Engineer: The surface in question runs from a helical stretch of antibiotic biosynthesis monooxygenase, from Hyphomicrobiales, through a loop and onto a strand. The binder is a 92-residue minibinder.

Target sequence: MIVITGTFDLKPEQREEAFSLFGEMAKASLAEDGCSAYAFFEDVARANHFRVYEEWADEDAVAFHFATPHMTVFLEGLGQIRPSNMDIEKIIVSSSGPLKNT

Starting binder: MSRRLRRRLRRRLKRRRRRAKKAVKRHRRVYRRNGDEGAATQLLMEMFSYVLDIPEEYAEEIEEGVEALEDGDPEEVFDIAEDLLDELDDDD

A model of the two together, with the target as the first chain:
Amino acid sequence: MIVITGTFDLKPEQREEAFSLFGEMAKASLAEDGCSAYAFFEDVARANHFRVYEEWADEDAVAFHFATPHMTVFLEGLGQIRPSNMDIEKIIVSSSGPLKNT
Amino acid sequence: MSRRLRRRLRRRLKRRRRRAKKAVKRHRRVYRRNGDEGAATQLLMEMFSYVLDIPEEYAEEIEEGVEALEDGDPEEVFDIAEDLLDELDDDD
Repeated sequence: MIVITGTFDLKPEQREEAFSLFGEMAKASLAEDGCSAYAFFEDVARANHFRVYEEWADEDAVAFHFATPHMTVFLEGLGQIRPSNMDIEKIIVSSSGPLKNT
Repeated sequence: MSRRLRRRLRRRLKRRRRRAKKAVKRHRRVYRRNGDEGAATQLLMEMFSYVLDIPEEYAEEIEEGVEALEDGDPEEVFDIAEDLLDELDDDD
């Protein structure tokens, strides 16, 4: 399992356009066979500070995702919105499970 | 903002841009070996992560990169990314 996650900031005036773009991206990405999670979150303590969180089955699922038409549309929208302070990471998960395993 | 804090931020940004230049070479190599056109798309997404702020004056270059993807020209995407990173270094 691969996790892609990162943070970014938006200008307040860009929220409406960005939320529309983010919603379409998440909907299309969740329809991909290899995607098990795709969502955008706003930090409750920092207005206009967001996190994207994505889960992918494997490297082939990630490669497929980046070749989709909705990924190209999303990149175009990001270029118009110009989020700031973006820091996106790819995490290779060795194991995962419920929190109770100690 | 203190002079010391500004110097630390500048060094962090320069290191991120050096990583981005390596990523351009890596993704271009992946494309050339495998024909994986998704490598260019992934590079463009990574460019947003490597550049903390994208100045308005570079918005047109991002649009050119997207157009190159739509035209099926990944080599142009890699060239645009290199040019953007070089321009960002010159603006320091």

Analyst: Every structure and binding effect here, however plausible, is computed rather than measured.

Engineer: Is binding better after p.Arg16His, in the binder's first helix, or not?

Analyst: Not better; it's predicted to be worse. A long, positive side chain becomes a shorter, mostly neutral ring. Neither version has a reliable placement on the target, so contacts can't explain the loss.

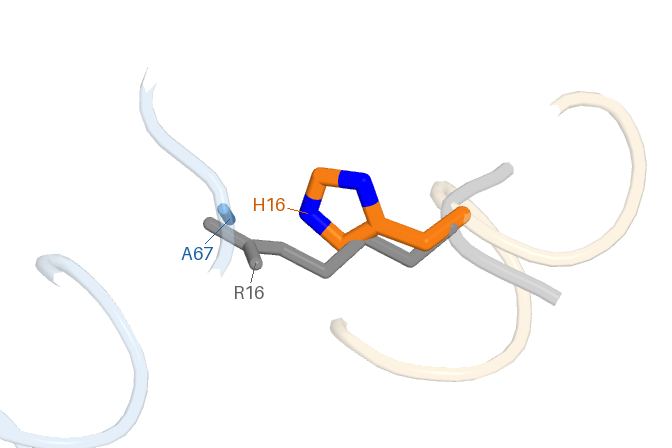
The p.Arg16His change near target Ala67, with the old binder laid onto the new pose; the old side chain is gray, the new one orange and target residues blue. These views use one predicted model apiece and draw its polar contacts as dashes; the discussion ignores those that don't recur across predictions.

Engineer: What's your verdict on p.Glu70Phe, in helix 3: a help, a hindrance, or neither?

Analyst: A predicted hindrance. An acid gives way to an aromatic ring, but the binder's position stays uncertain, and so does the cause.

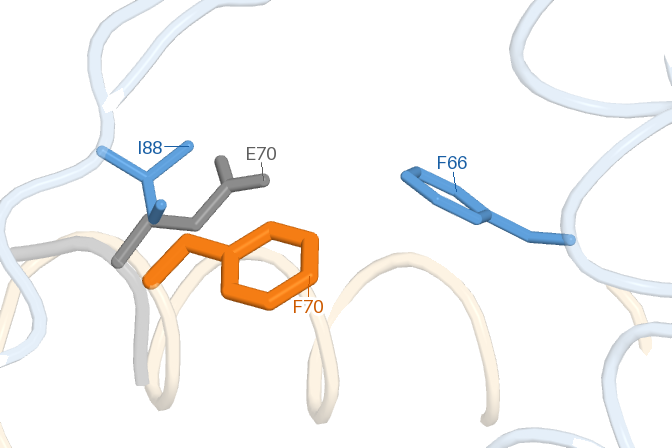
The p.Glu70Phe change with target Phe66 and Ile88, the old binder overlaid on the new pose.

Engineer: Should p.Ile62Met, also in helix 3, be avoided?

Analyst: Not necessarily; it's modelled as neutral. A branched hydrophobic side chain becomes a flexible one, and neither docks convincingly. The parent sequence, meaning the best design so far, keeps isoleucine.

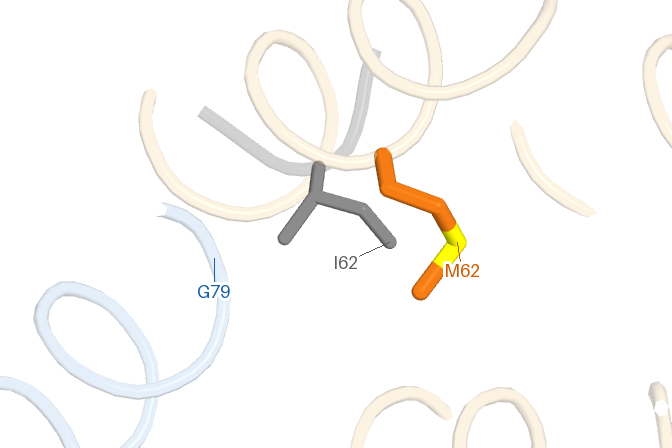
The p.Ile62Met change with target Gly79.

Engineer: Relative to the parent sequence, is the p.Val66Tyr mutant tighter or looser?

Analyst: Looser, by prediction. It puts a much larger side chain on helix 3, though without a trustworthy pose I can't say what that meets.

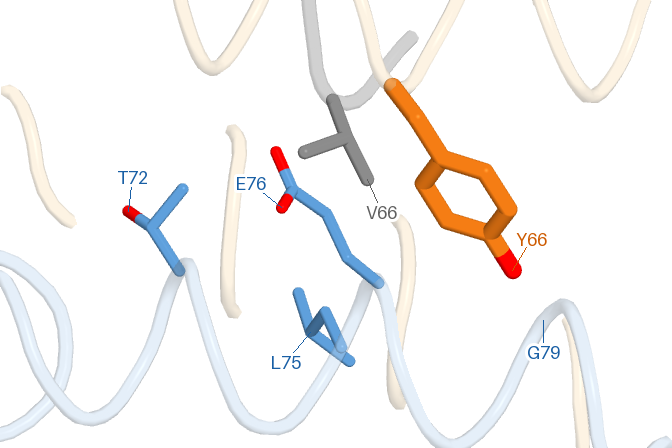
The p.Val66Tyr change with target Thr72, Leu75, Glu76 and Gly79.

Engineer: Does the design bind better with p.Pro55Val?

Analyst: No, it's expected to bind worse. Removing proline may loosen the loop before helix 3, but there's no dependable interface to check that against.

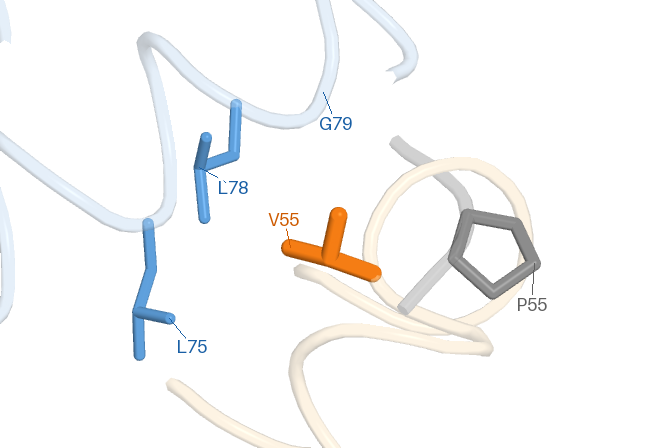
The p.Pro55Val change with target Leu75, Leu78 and Gly79, the old binder overlaid on the new pose.

Engineer: Is binding better after p.Ser49His, in helix 2?

Analyst: No, the prediction is worse. A small hydroxyl side chain becomes a bulky ring, and how the proteins meet remains unresolved.

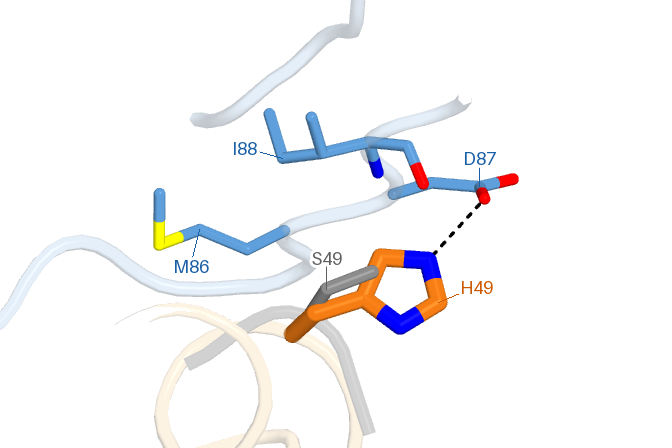
The p.Ser49His change with target Met86, Asp87 and Ile88.

Engineer: And your verdict on p.Met45Phe, in the same helix?

Analyst: A predicted help, and this mutant becomes the parent sequence. With methionine the binder has no settled placement; now its Phe45 nestles among target Phe66, Met71, Phe74, Leu75, Leu78, Met86 and Ile88. A broad, rigid ring probably fills this hydrophobic patch between the helical stretch and the strand better than a flexible chain does.

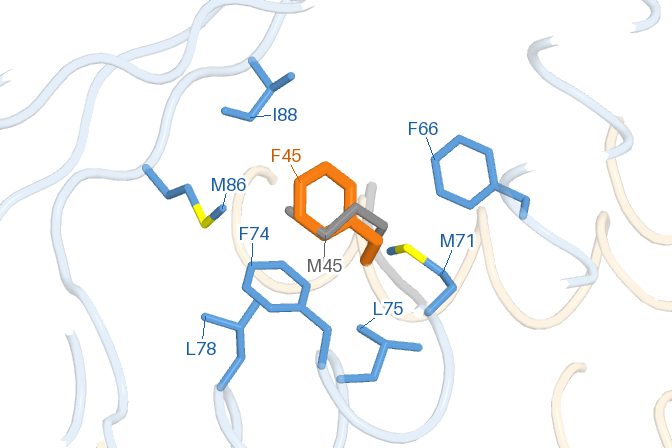
The p.Met45Phe change with target Phe66, Met71, Phe74, Leu75, Leu78, Met86 and Ile88.

Engineer: Should the helix 2 pair p.Glu37Lys and p.Thr41Ala be avoided?

Analyst: No, it boosts predicted binding, and both changes carry forward. Binder position 37 has no lasting target contact either way. Binder Thr41 hydrogen-bonds to the backbone of target Phe66 and rests against Phe66 and Met71, whereas alanine only grazes those and Leu75. Binder Phe45 also loses target Met71. A smaller residue may let the helix seat more comfortably, but this pair alone can't assign the credit.

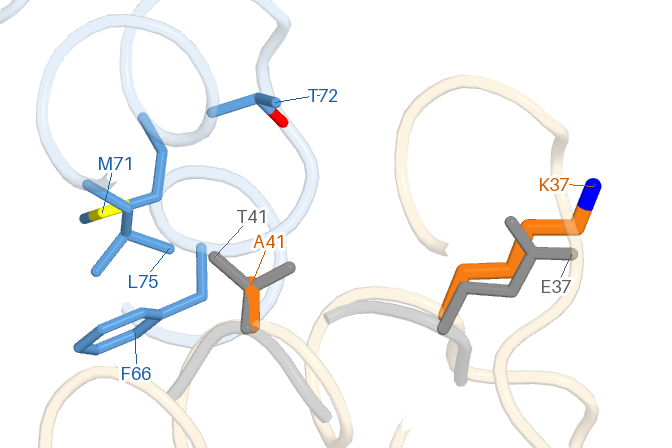
The p.Thr41Ala and p.Glu37Lys changes with target Phe66, Met71, Thr72 and Leu75.

Engineer: Is the p.Leu52Ser mutant tighter or looser than the parent sequence?

Analyst: Tighter, as modelled, and it's kept. Leucine, late in helix 2, has no consistent partner. Serine sits against target Ser84 and Met86 and hydrogen-bonds to the Met86 backbone, while binder Glu56 gains contact with target Arg82. The exposed backbone of this target loop seems to suit a small polar group.

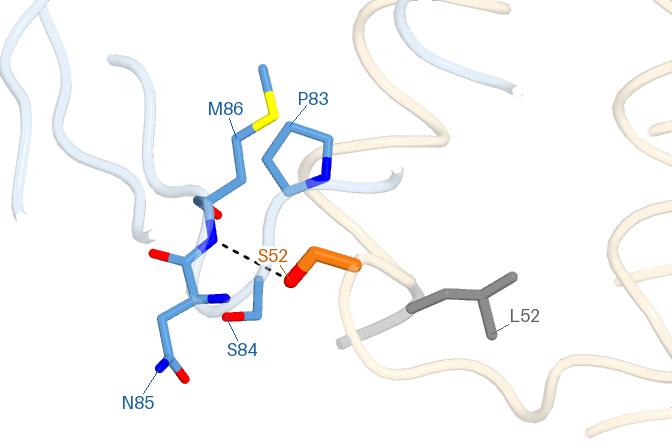
The p.Leu52Ser change with target Pro83, Ser84, Asn85 and Met86, the old binder overlaid on the new pose.

Engineer: Does it bind better with p.Ala41Thr and p.Ala59Gly together?

Analyst: No, computed binding is worse. Threonine recovers its hydrogen bond to target Phe66, and both it and binder Phe45 regain target Met71. In helix 3, alanine and glycine alike only brush target Arg82. Glycine may destabilize the helix, or threonine may fit poorly; the contacts don't settle it.

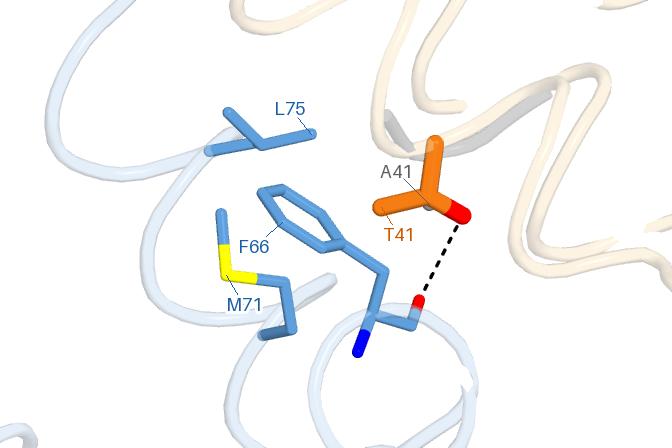
The p.Ala41Thr change with target Phe66, Met71 and Leu75.

Engineer: Is binding better after p.Phe45Pro with p.Glu56Asp, or not?

Analyst: It's predicted to be far worse. Proline touches target Phe66, Met71 and Leu75 but gives up Phe74, Leu78, Met86 and Ile88. The pose shifts: binder Phe48 leaves target Gly79, binder Val66 leaves target Leu75, and binder Ser49 loses its hydrogen bond to target Met86.

New contacts don't compensate, including salt bridges from binder Asp56, in helix 3, to target Arg82 and from binder Arg16 to target Asp87. Proline is the likelier culprit, since it removes the ring and tends to break helices, but neither change is isolated.

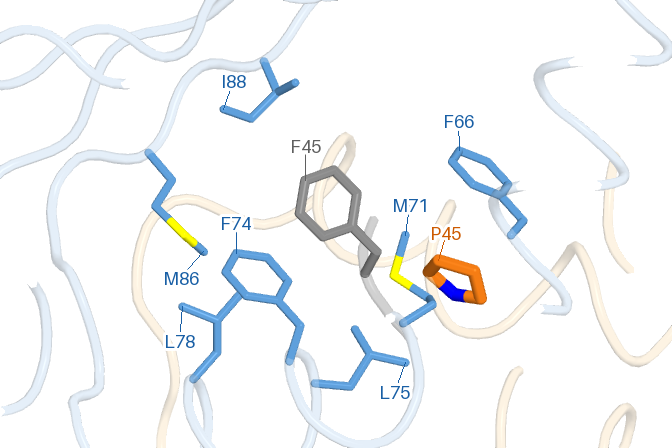
The p.Phe45Pro change with target Phe66, Met71, Phe74, Leu75, Leu78, Met86 and Ile88.

Engineer: Is p.Ser49Lys a help, a hindrance, or neither?

Analyst: A large hindrance, by prediction. Serine hydrogen-bonds to the backbone of target Met86. Lysine instead lies along Met86 and Ile88 and bonds to the Ile88 backbone, while binder Glu56 loses target Arg82. Since histidine also fares worse here, I infer that helix 2 needs a short side chain to approach the target's backbone closely.

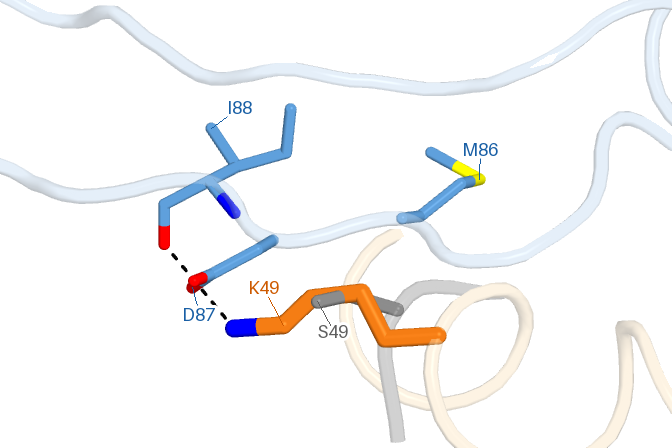
The p.Ser49Lys change with target Met86, Asp87 and Ile88.

Engineer: Should p.Ile54Leu, in the loop after helix 2, be avoided?

Analyst: No, it improves modelled binding and joins the parent sequence. Isoleucine just skims target Arg82, and leucine has no persistent contact, so the benefit looks indirect. Binder Glu63 now meets target Gly79 and forms a salt bridge with Arg82, while binder Glu56 stops packing against that arginine. Perhaps the altered loop repositions helix 3.

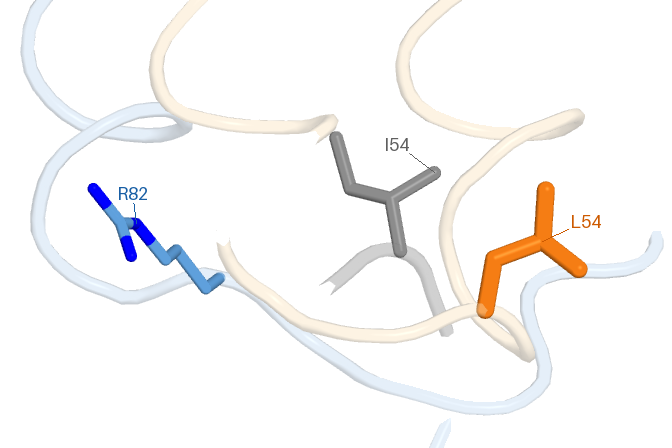
The p.Ile54Leu change with target Arg82.

Engineer: Is the mutant with p.Ala41Thr alone tighter or looser?

Analyst: Looser, in the prediction. Alanine lightly touches target Phe66, Met71 and Leu75; threonine presses on them and hydrogen-bonds to the Phe66 backbone. But binder Phe45 trades target Phe74 for Met71, and binder Glu70 loses target Thr72. This isolates a preference for alanine, possibly because extra bulk disturbs the seating of the nearby ring. An added hydrogen bond needn't improve an interface.

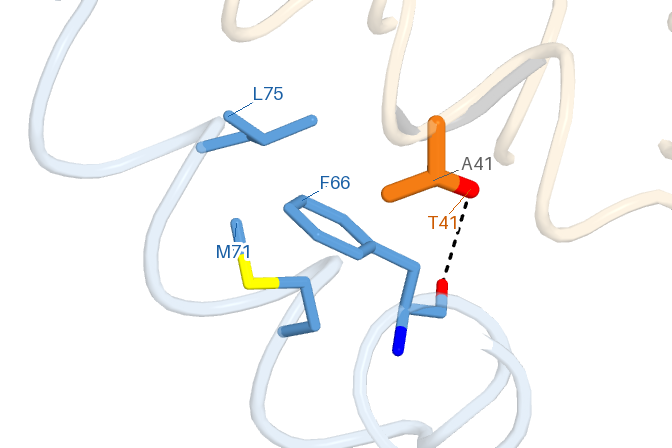
The p.Ala41Thr change with target Phe66, Met71 and Leu75.

Engineer: Does the design bind better with p.Ala59Met and p.Val66Ile, both in helix 3?

Analyst: No, it's expected to bind worse. Position 59 still meets target Arg82, and position 66 target Leu75 and Glu76. The differences appear on helix 2: Phe48 gains target Met86, but Leu44 loses target Leu75, Phe45 loses target Phe74, and Ser49 loses its bond to the target backbone. Added bulk at either site might nudge that helix.

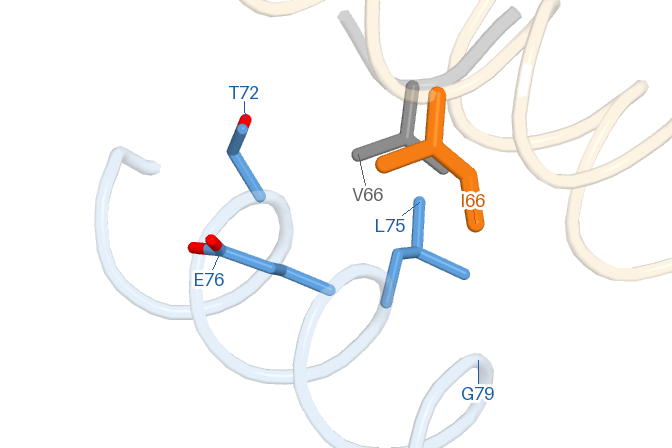
The p.Val66Ile change with target Thr72, Leu75, Glu76 and Gly79.

Engineer: Is binding better after p.Val66Leu?

Analyst: No, it's computed to be worse. Leucine keeps target Leu75 but drops Glu76. Again binder Phe48 gains target Met86, while binder Leu44 and Phe45 lose target Leu75 and Phe74, respectively. The backbone hydrogen bond between binder Ser52 and target Asn85 goes too. Taken with the tyrosine and isoleucine mutants, this suggests little room for anything larger than valine.

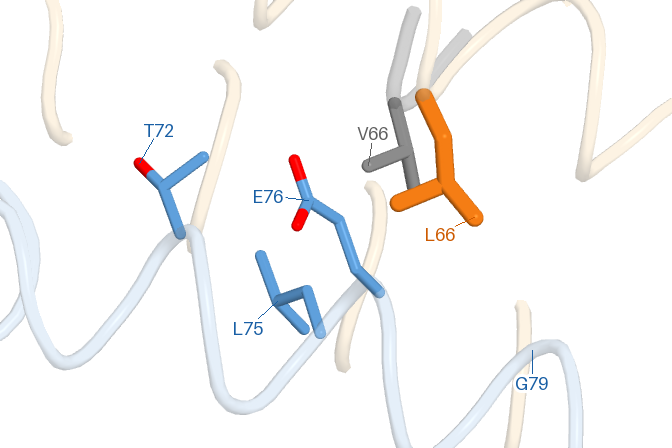
The p.Val66Leu change with target Thr72, Leu75, Glu76 and Gly79.

Engineer: What's your verdict on p.Phe48Tyr, in helix 2: help or hindrance?

Analyst: Neither, really; predicted binding is about the same, and phenylalanine stays. Both rings lie against target Leu75, Leu78 and Gly79, and the added hydroxyl apparently finds no useful partner.

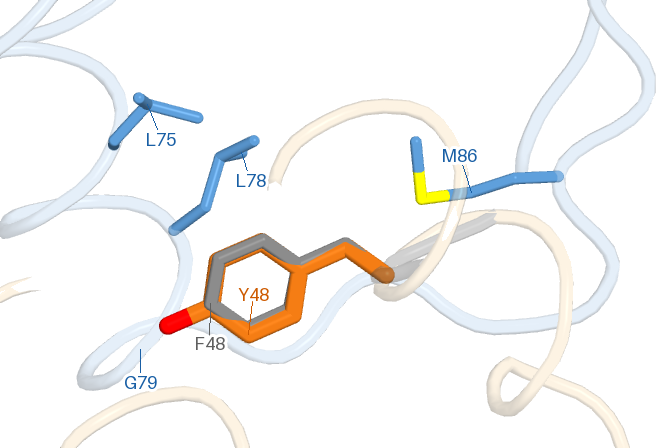
The p.Phe48Tyr change with target Leu75, Leu78, Gly79 and Met86.

Engineer: Should p.Glu60Pro with p.Leu69Ile, in helix 3, be avoided?

Analyst: Yes, predicted binding drops. Position 60 loses its faint touch on target Arg82. Leucine at 69 grazes target Thr72 and Leu75, whereas isoleucine settles against Thr72. Binder Glu56 gains packing with target Arg82, and binder Glu70 a hydrogen bond to target Thr72. However, binder Phe45 loses target Met86, binder Phe48 loses target Leu75, and binder Ser49 loses its hydrogen bond. Proline may distort the helix, though the two effects can't be separated.

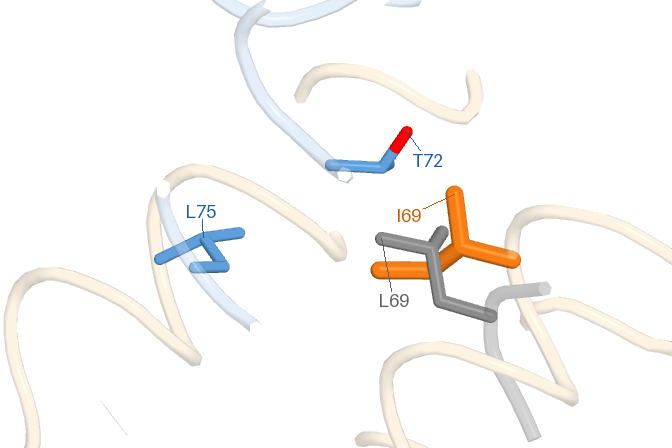
The p.Leu69Ile change with target Thr72 and Leu75.

Engineer: Relative to the parent sequence, is the p.Phe48Met mutant tighter or looser?

Analyst: Neither; modelled affinity roughly matches, so the change isn't kept. Methionine holds target Leu75 and Leu78 but not Gly79. Binder Ala41 gains packing against target Phe66, while binder Leu44 and Phe45 lose target Leu75 and Phe74. Those same losses appear with the larger residues at binder position 66, so they probably don't explain those results alone.

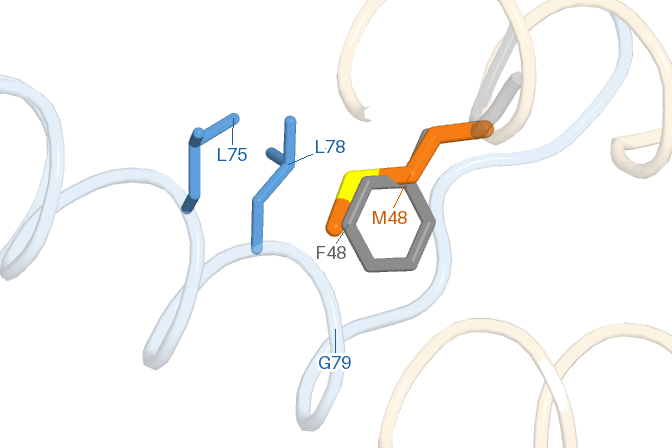
The p.Phe48Met change with target Leu75, Leu78 and Gly79.

Engineer: Which design is best overall?

Analyst: The one carrying p.Glu37Lys, p.Thr41Ala, p.Met45Phe, p.Leu52Ser and p.Ile54Leu. It's predicted to bind far better than the start, with a confidently modelled interface.

Final binder: MSRRLRRRLRRRLKRRRRRAKKAVKRHRRVYRRNGDKGAAAQLLFEMFSYVSDLPEEYAEEIEEGVEALEDGDPEEVFDIAEDLLDELDDDD

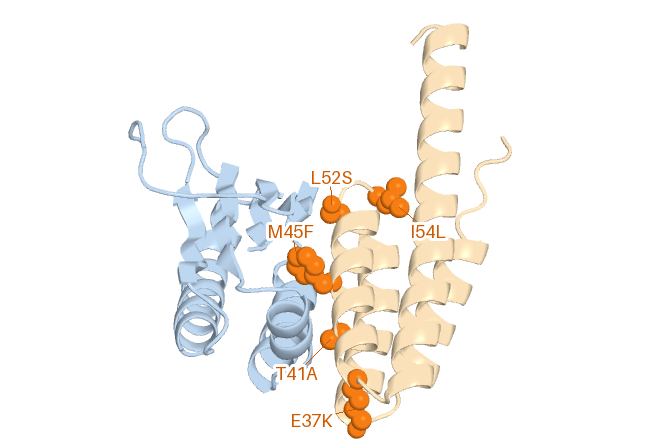
The whole final complex, with the target pale blue, the binder pale orange and side chains that differ from the start as orange spheres.

Engineer: So what does this target want from a binder?

Analyst: The predictions favor a hydrophobic center with polar edges. On helix 2, aromatic Phe45 fills the patch formed by target Phe66, Phe74, Leu75, Leu78, Met86 and Ile88. Binder Gln42, Leu44 and Phe48 flank it, and position 48 also tolerates tyrosine or methionine. Small residues are favored nearby: alanine at 41, and serines at 49 and 52 that hydrogen-bond to the target backbone around Asn85 and Met86.

Leucine is preferred at loop position 54. On helix 3, compact Val66 meets target Leu75 and Glu76, and Glu70 rests on target Thr72. Acidic Glu56 and Glu63 both form salt bridges with target Arg82 in the final model, with binder Ala59 alongside.

The predictions argue against threonine at binder position 41 and against larger side chains at 49 and 66. They also disfavor introducing proline or glycine into these helices, though that evidence comes only from paired changes.